Engineer: The target is the Antitoxin SocA-like Panacea domain-containing protein.

Target sequence: MNKLADHILYRANQLNKPITNLQLQKVWYFTLGYLINKGYIKEAKNEFEDSNLQAWLYGPVVPELYEKYKEYKSTPIQDEGKEISTYTDRDIQNMIDKLILMNPFTLVDMSHTHTLWVKNKDAIENNGYRPKYKFENLEETFNG

Starting minibinder: MTKDERKDLKRLRRMEKAEAKFQKVVNRLKKKGGPPTPEEQAELDKAKLKHAIAAIKYVLGLD

In silico complex, binder last:
Amino acid sequence: MNKLADHILYRANQLNKPITNLQLQKVWYFTLGYLINKGYIKEAKNEFEDSNLQAWLYGPVVPELYEKYKEYKSTPIQDEGKEISTYTDRDIQNMIDKLILMNPFTLVDMSHTHTLWVKNKDAIENNGYRPKYKFENLEETFNG
Amino acid sequence: MTKDERKDLKRLRRMEKAEAKFQKVVNRLKKKGGPPTPEEQAELDKAKLKHAIAAIKYVLGLD
């Protein structure tokens, strides 16, 4: 169970803005980055720990989450999500909503500026390489 | 409007401006057709990067 993903889908449903698998991955990643940037380190570690987060061609992906919704391809996910008490904080929900409303390819382009993707760009683009994130990569990116 | 809301609106406007500039480059190259020259590719990459940076600042509340 991915609690953060469930809450993101819940917010998308509340906004009446169904999101695609691509959007879910990017919103998940940048919400995690926001948590790190704002000092919610325990929450970020809890979500990251078993995620197996990887850098793919179109940026960061949680592979099990991708597989769960791959049947939708490029169409919006039909899942109401679930409100998760950890993420009901107003500032966290406002950030999630902001990310949901952004152009998902803007989020892809943002992720392409991050060190892990930049360092591995040629191997990702040409050889199908999907390097795994370490939490330290995220700290470097989002804490500076 | 609070000070924080004004700052956030300013960040949003900067991101939208950078997006518009990036889209103008994209549209010009599409109308021209064919693969970009090295100079055109550098122009596209620069505009794309400026937009991505402005978007990151908007998301994270950075100036």

Analyst: Every structure and outcome here is a computed prediction, not a lab measurement.

Engineer: The first swap is A55V, in binder helix 2, where alanine rests against target M110. Is predicted binding increased, decreased or unchanged?

Analyst: Greatly decreased. No reliable pose emerges, perhaps because branched valine needs more room than this spot offers.

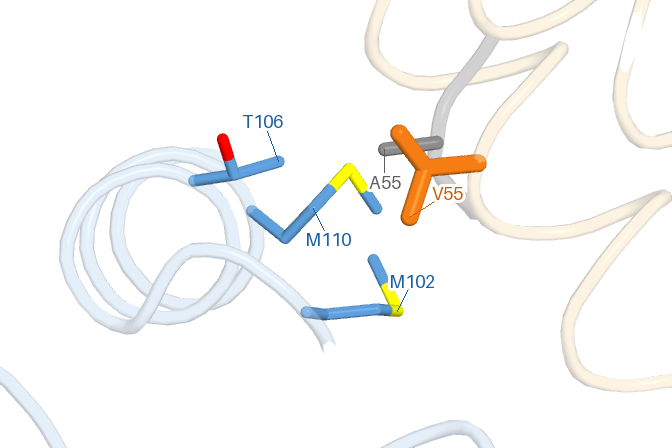
A55V beside target M102, T106 and M110, with the old side chain gray, the new one orange and target residues blue. These views use one predicted model apiece and draw its polar contacts as dashes; a bond that most other predictions lack is treated as absent in the text.

Engineer: In binder helix 1, D8 forms a salt bridge with target K98. Does D8Q strengthen predicted binding?

Analyst: No, it weakens sharply, and the binder's placement becomes uncertain. Neutral glutamine cannot keep the charge pair, which probably helps anchor the binder.

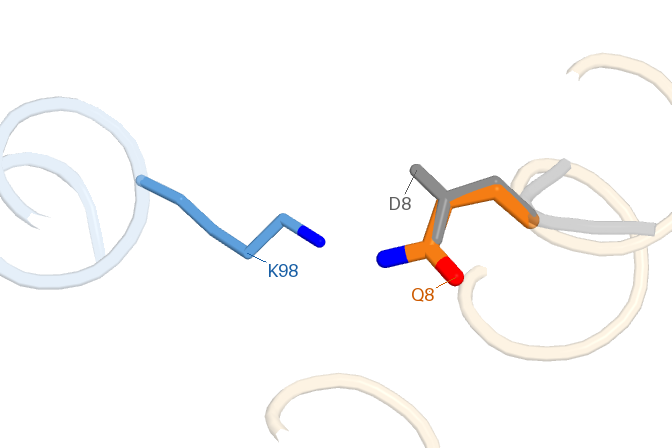
D8Q near target K98, overlaid on the earlier pose.

Engineer: Back in helix 2, K48 lies against target D109 and forms a salt bridge with it. Does K48R lose predicted affinity?

Analyst: No, it gains, becoming the current lead. Arginine still touches D109, though without the salt bridge, so the contacts don't explain the gain.

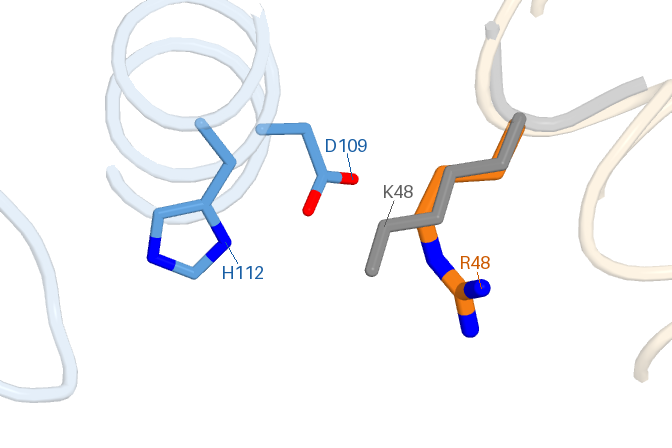
K48R beside target D109 and H112.

Engineer: On the same helix, V59 nestles among target M95, L99, M102 and M110. How does V59W affect modelled binding?

Analyst: It falls steeply, with no dependable pose. Tryptophan is probably too bulky for this hydrophobic patch.

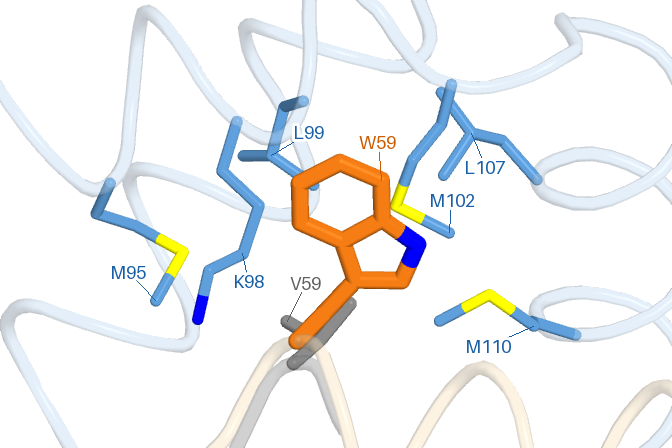
V59W among target M95, L99, M102 and M110, overlaid on the earlier pose.

Engineer: I56H/V59A changes that valine along with nearby I56, which touches target M110. Is predicted binding stronger than the current lead's?

Analyst: Yes, much stronger, and both swaps carry forward. H56 keeps M110 and adds a hydrogen bond to target H114, while A59 touches only M102. Binder A52 and L60 let go of target D109 and N37, respectively. The new bond or reduced crowding could help, but this round cannot separate them.

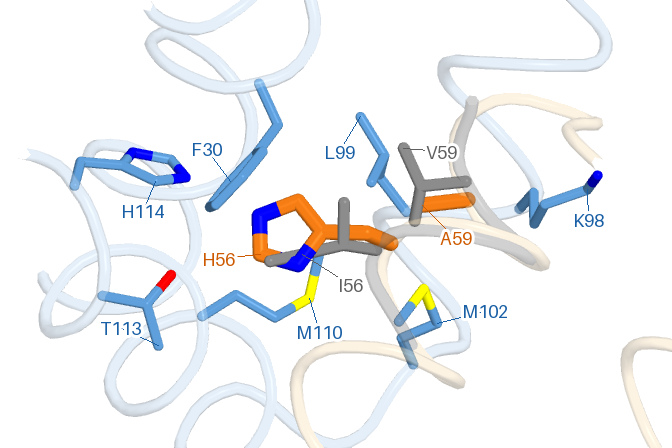
I56H/V59A with target M102, M110 and H114.

Engineer: Does H56Y, replacing the histidine that meets target M110 and H114, cost predicted affinity?

Analyst: Yes, a great deal. Tyrosine reaches target F30, M110, H114 and F142, and binder A52 regains D109, but the hydrogen bond disappears and binder A59 leaves M102. Broader packing apparently cannot replace histidine's fit.

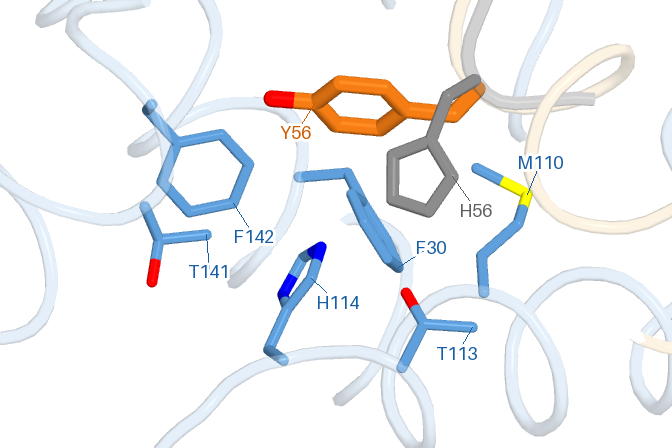
H56Y among target F30, M110, H114 and F142.

Engineer: Binder A59 touches target M102. Does A59N raise predicted binding, lower it or leave it unchanged?

Analyst: It lowers it greatly, leaving no trustworthy pose. Burying a polar amide among hydrophobic side chains is probably costly.

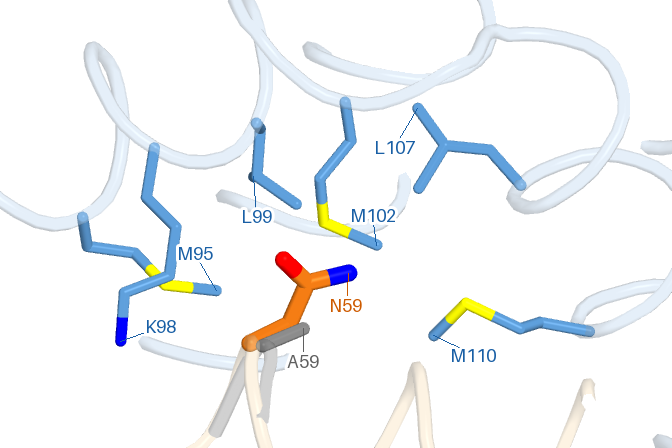
A59N near target M95, L99 and M102, overlaid on the earlier pose.

Engineer: Next along the helix, L60 leans on target Y34 and F142. Does L60M bring stronger computed binding?

Analyst: No, it weakens. Methionine keeps both and adds target M95, but binder H56 trades M110 and its H114 hydrogen bond for F142. That disturbance may outweigh the added contact.

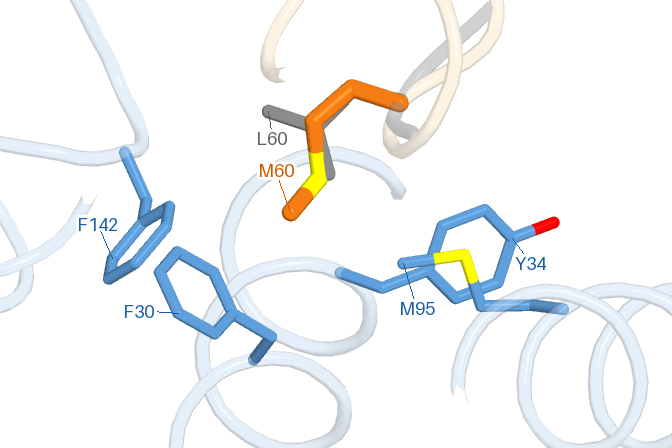
L60M beside target Y34, M95 and F142.

Engineer: A59I/L60E replaces both the alanine on target M102 and the leucine on Y34 and F142. Is predicted affinity lost?

Analyst: Yes. I59 contacts target M95, L99, M102 and M110, but E60 finds no lasting partner. Binder Y58 loses its backbone hydrogen bond to target K98, while binder E19 gains a hydrogen bond to N103. Glutamate probably suits this hydrophobic surface poorly, though neither swap is isolated.

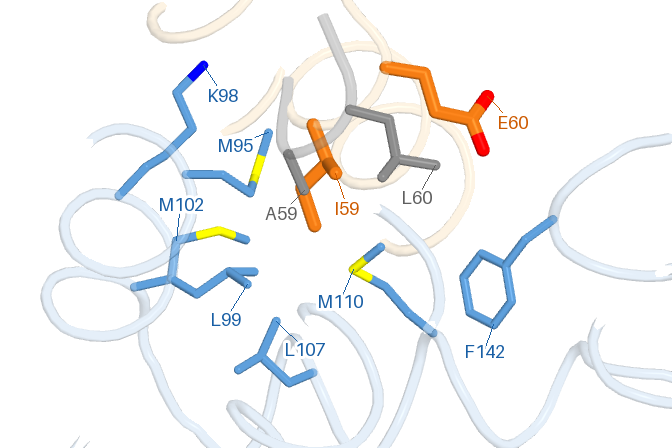
A59I/L60E with target M95, L99, M102, M110 and F142.

Engineer: Binder R48 rests on target D109. Which way, if any, does R48F move predicted binding?

Analyst: Far down. The binder adopts a different pose, with F48 against target F30, L99, M102, L107 and M110. The ring may compete for the hydrophobic patch that the later part of helix 2 normally covers.

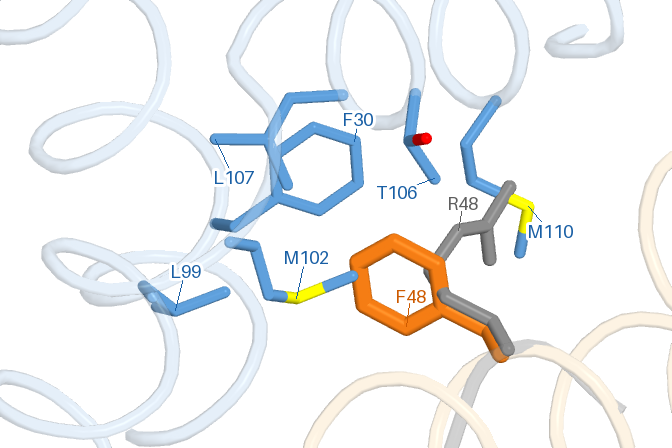
R48F among target F30, L99, M102, L107 and M110, with the old binder overlaid on the new pose.

Engineer: Returning to the leucine against target Y34 and F142, does L60Y strengthen modelled binding?

Analyst: Yes, and it joins the current lead. Tyrosine keeps both contacts, adds target F30 and M95, and hydrogen-bonds to the F30 backbone. Its ring likely suits the aromatic neighbors while its hydroxyl finds a polar partner.

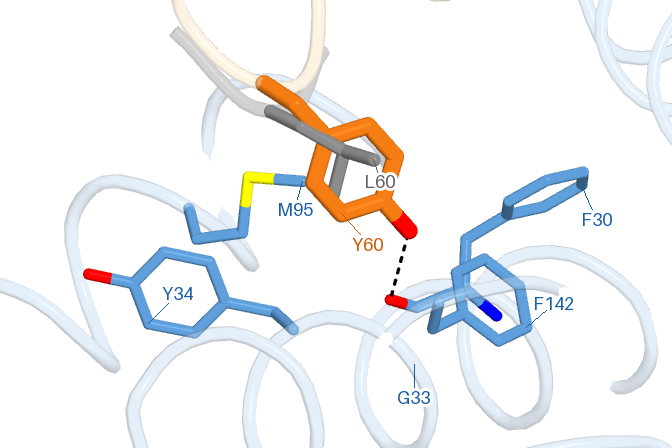
L60Y among target F30, Y34, M95 and F142.

Engineer: Y58, also in helix 2, lies against target K98 and M102, with a backbone hydrogen bond to K98. Does Y58D lose predicted affinity?

Analyst: Yes. Aspartate only grazes K98, binder D8 loses its salt bridge, and H56 and A59 leave their target methionines. Contacts form with target D109 and T113, but apparently cannot make up for the missing ring.

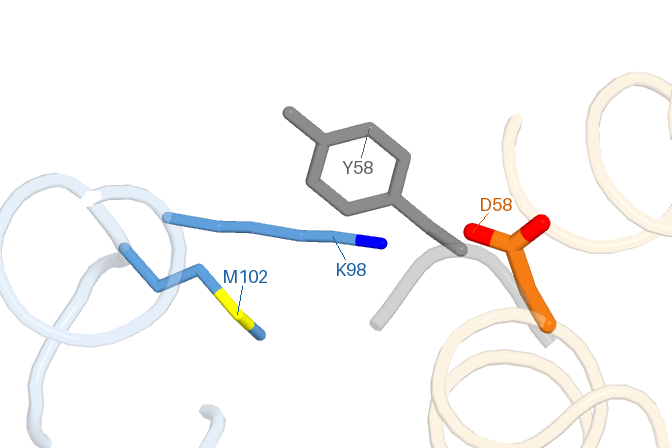
Y58D beside target K98 and M102.

Engineer: In binder helix 1, F22 just brushes target D109. How would you classify the effect of F22Y?

Analyst: Predicted binding is essentially unchanged, so the current lead stays. Tyrosine also only skims D109, suggesting a peripheral position.

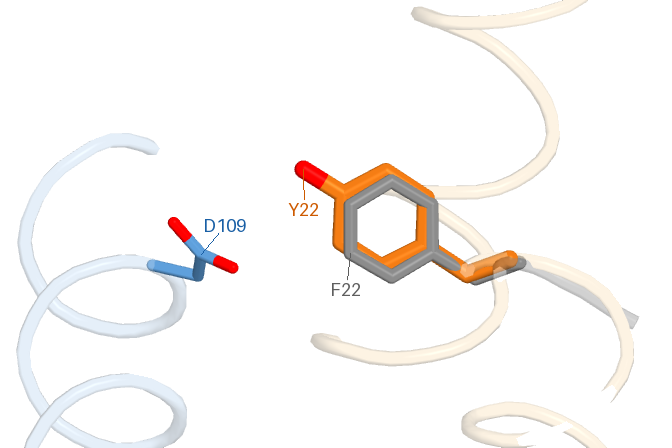
F22Y near target D109.

Engineer: H51V/Y58D changes H51, which touches target T106 from helix 2, and the tyrosine on K98 and M102. Is stronger binding predicted?

Analyst: No, far weaker, with no settled pose. Y58D alone is less damaging, so valine at 51 probably adds to the harm.

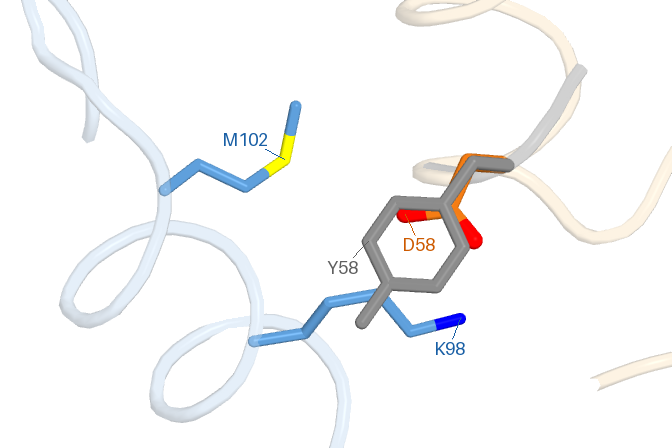
Y58D from H51V/Y58D near target K98 and M102, overlaid on the earlier pose.

Engineer: Binder H51 and A52 sit against target T106 and M110, respectively. Does H51Y/A52H give up predicted affinity?

Analyst: Yes, heavily. Y51 touches and hydrogen-bonds to T106, H52 meets D109 and M110, and binder A59 and Y60 gain contacts. However, binder R48 leaves D109, and H56 loses both M110 and its H114 bond. The larger pair may shift the helix, though their separate effects are unknown.

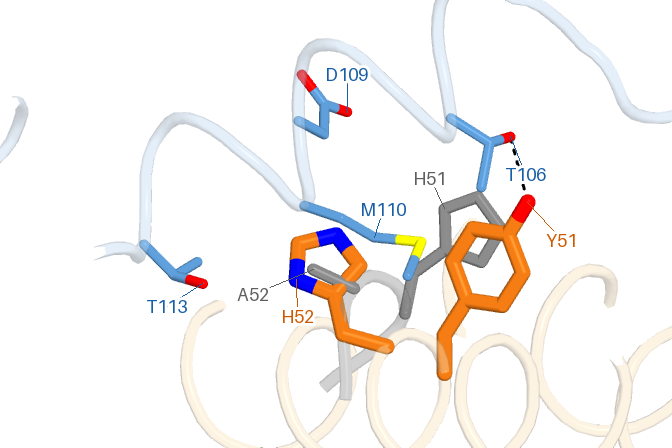
H51Y/A52H beside target T106, D109 and M110.

Engineer: Y58Q again replaces the ring against target K98 and M102. Is computed binding increased, decreased or unchanged?

Analyst: Decreased. Glutamine hydrogen-bonds to K98 but misses M102. As with aspartate, binder D8 loses its salt bridge, and H56 and A59 lose their methionine contacts, suggesting that tyrosine steadies the surrounding interface.

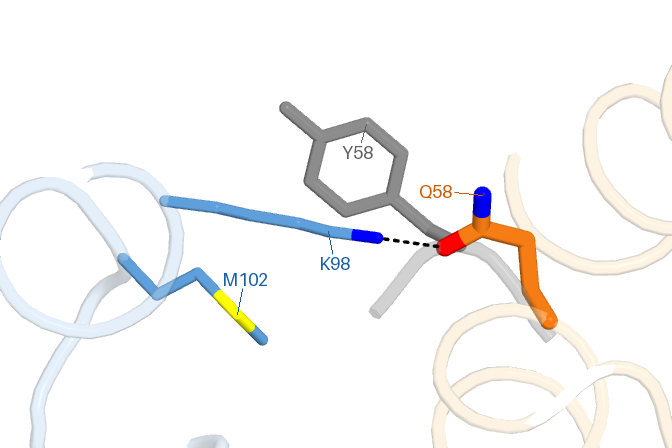
Y58Q beside target K98 and M102.

Engineer: Which design comes out best overall?

Analyst: K48R/I56H/V59A/L60Y, with a confidently modelled interface and far better predicted binding than the start.

Final sequence: MTKDERKDLKRLRRMEKAEAKFQKVVNRLKKKGGPPTPEEQAELDKARLKHAIAAHKYAYGLD

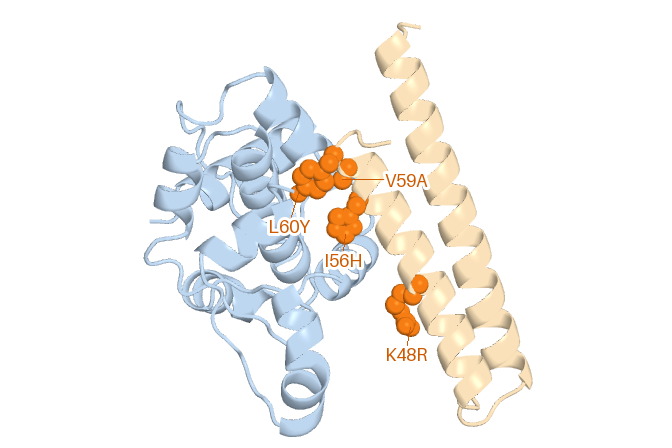
The final complex, with the target pale blue, the binder pale orange and the K48R/I56H/V59A/L60Y side chains as orange spheres.

Engineer: What does this target want from a binder?

Analyst: The predictions favor a helix lying closely across its methionine-rich surface, with alanines at binder positions 52 and 55 against target M110, and at 59 against M102. Around them, they favor rings that combine packing with hydrogen bonds: binder H56 at target M110 and H114, Y58 at K98 and M102, and Y60 among F30, Y34, M95 and F142. The gain from H56 and A59 is seen only as a pair. Binder D8 supplies a negative charge for target K98, H51 covers T106, and arginine at 48 meets D109.

They disfavor extra bulk at 55, very large or polar side chains at 59, tyrosine at 56, phenylalanine at 48, small polar replacements at 58 and loss of the charge at 8. Enlarging 51 and 52 together also fares poorly, as does methionine, and possibly glutamate, at 60. Extra contacts alone are a poor guide: variants that add them while breaking the bond from binder H56 to target H114 all lose predicted affinity.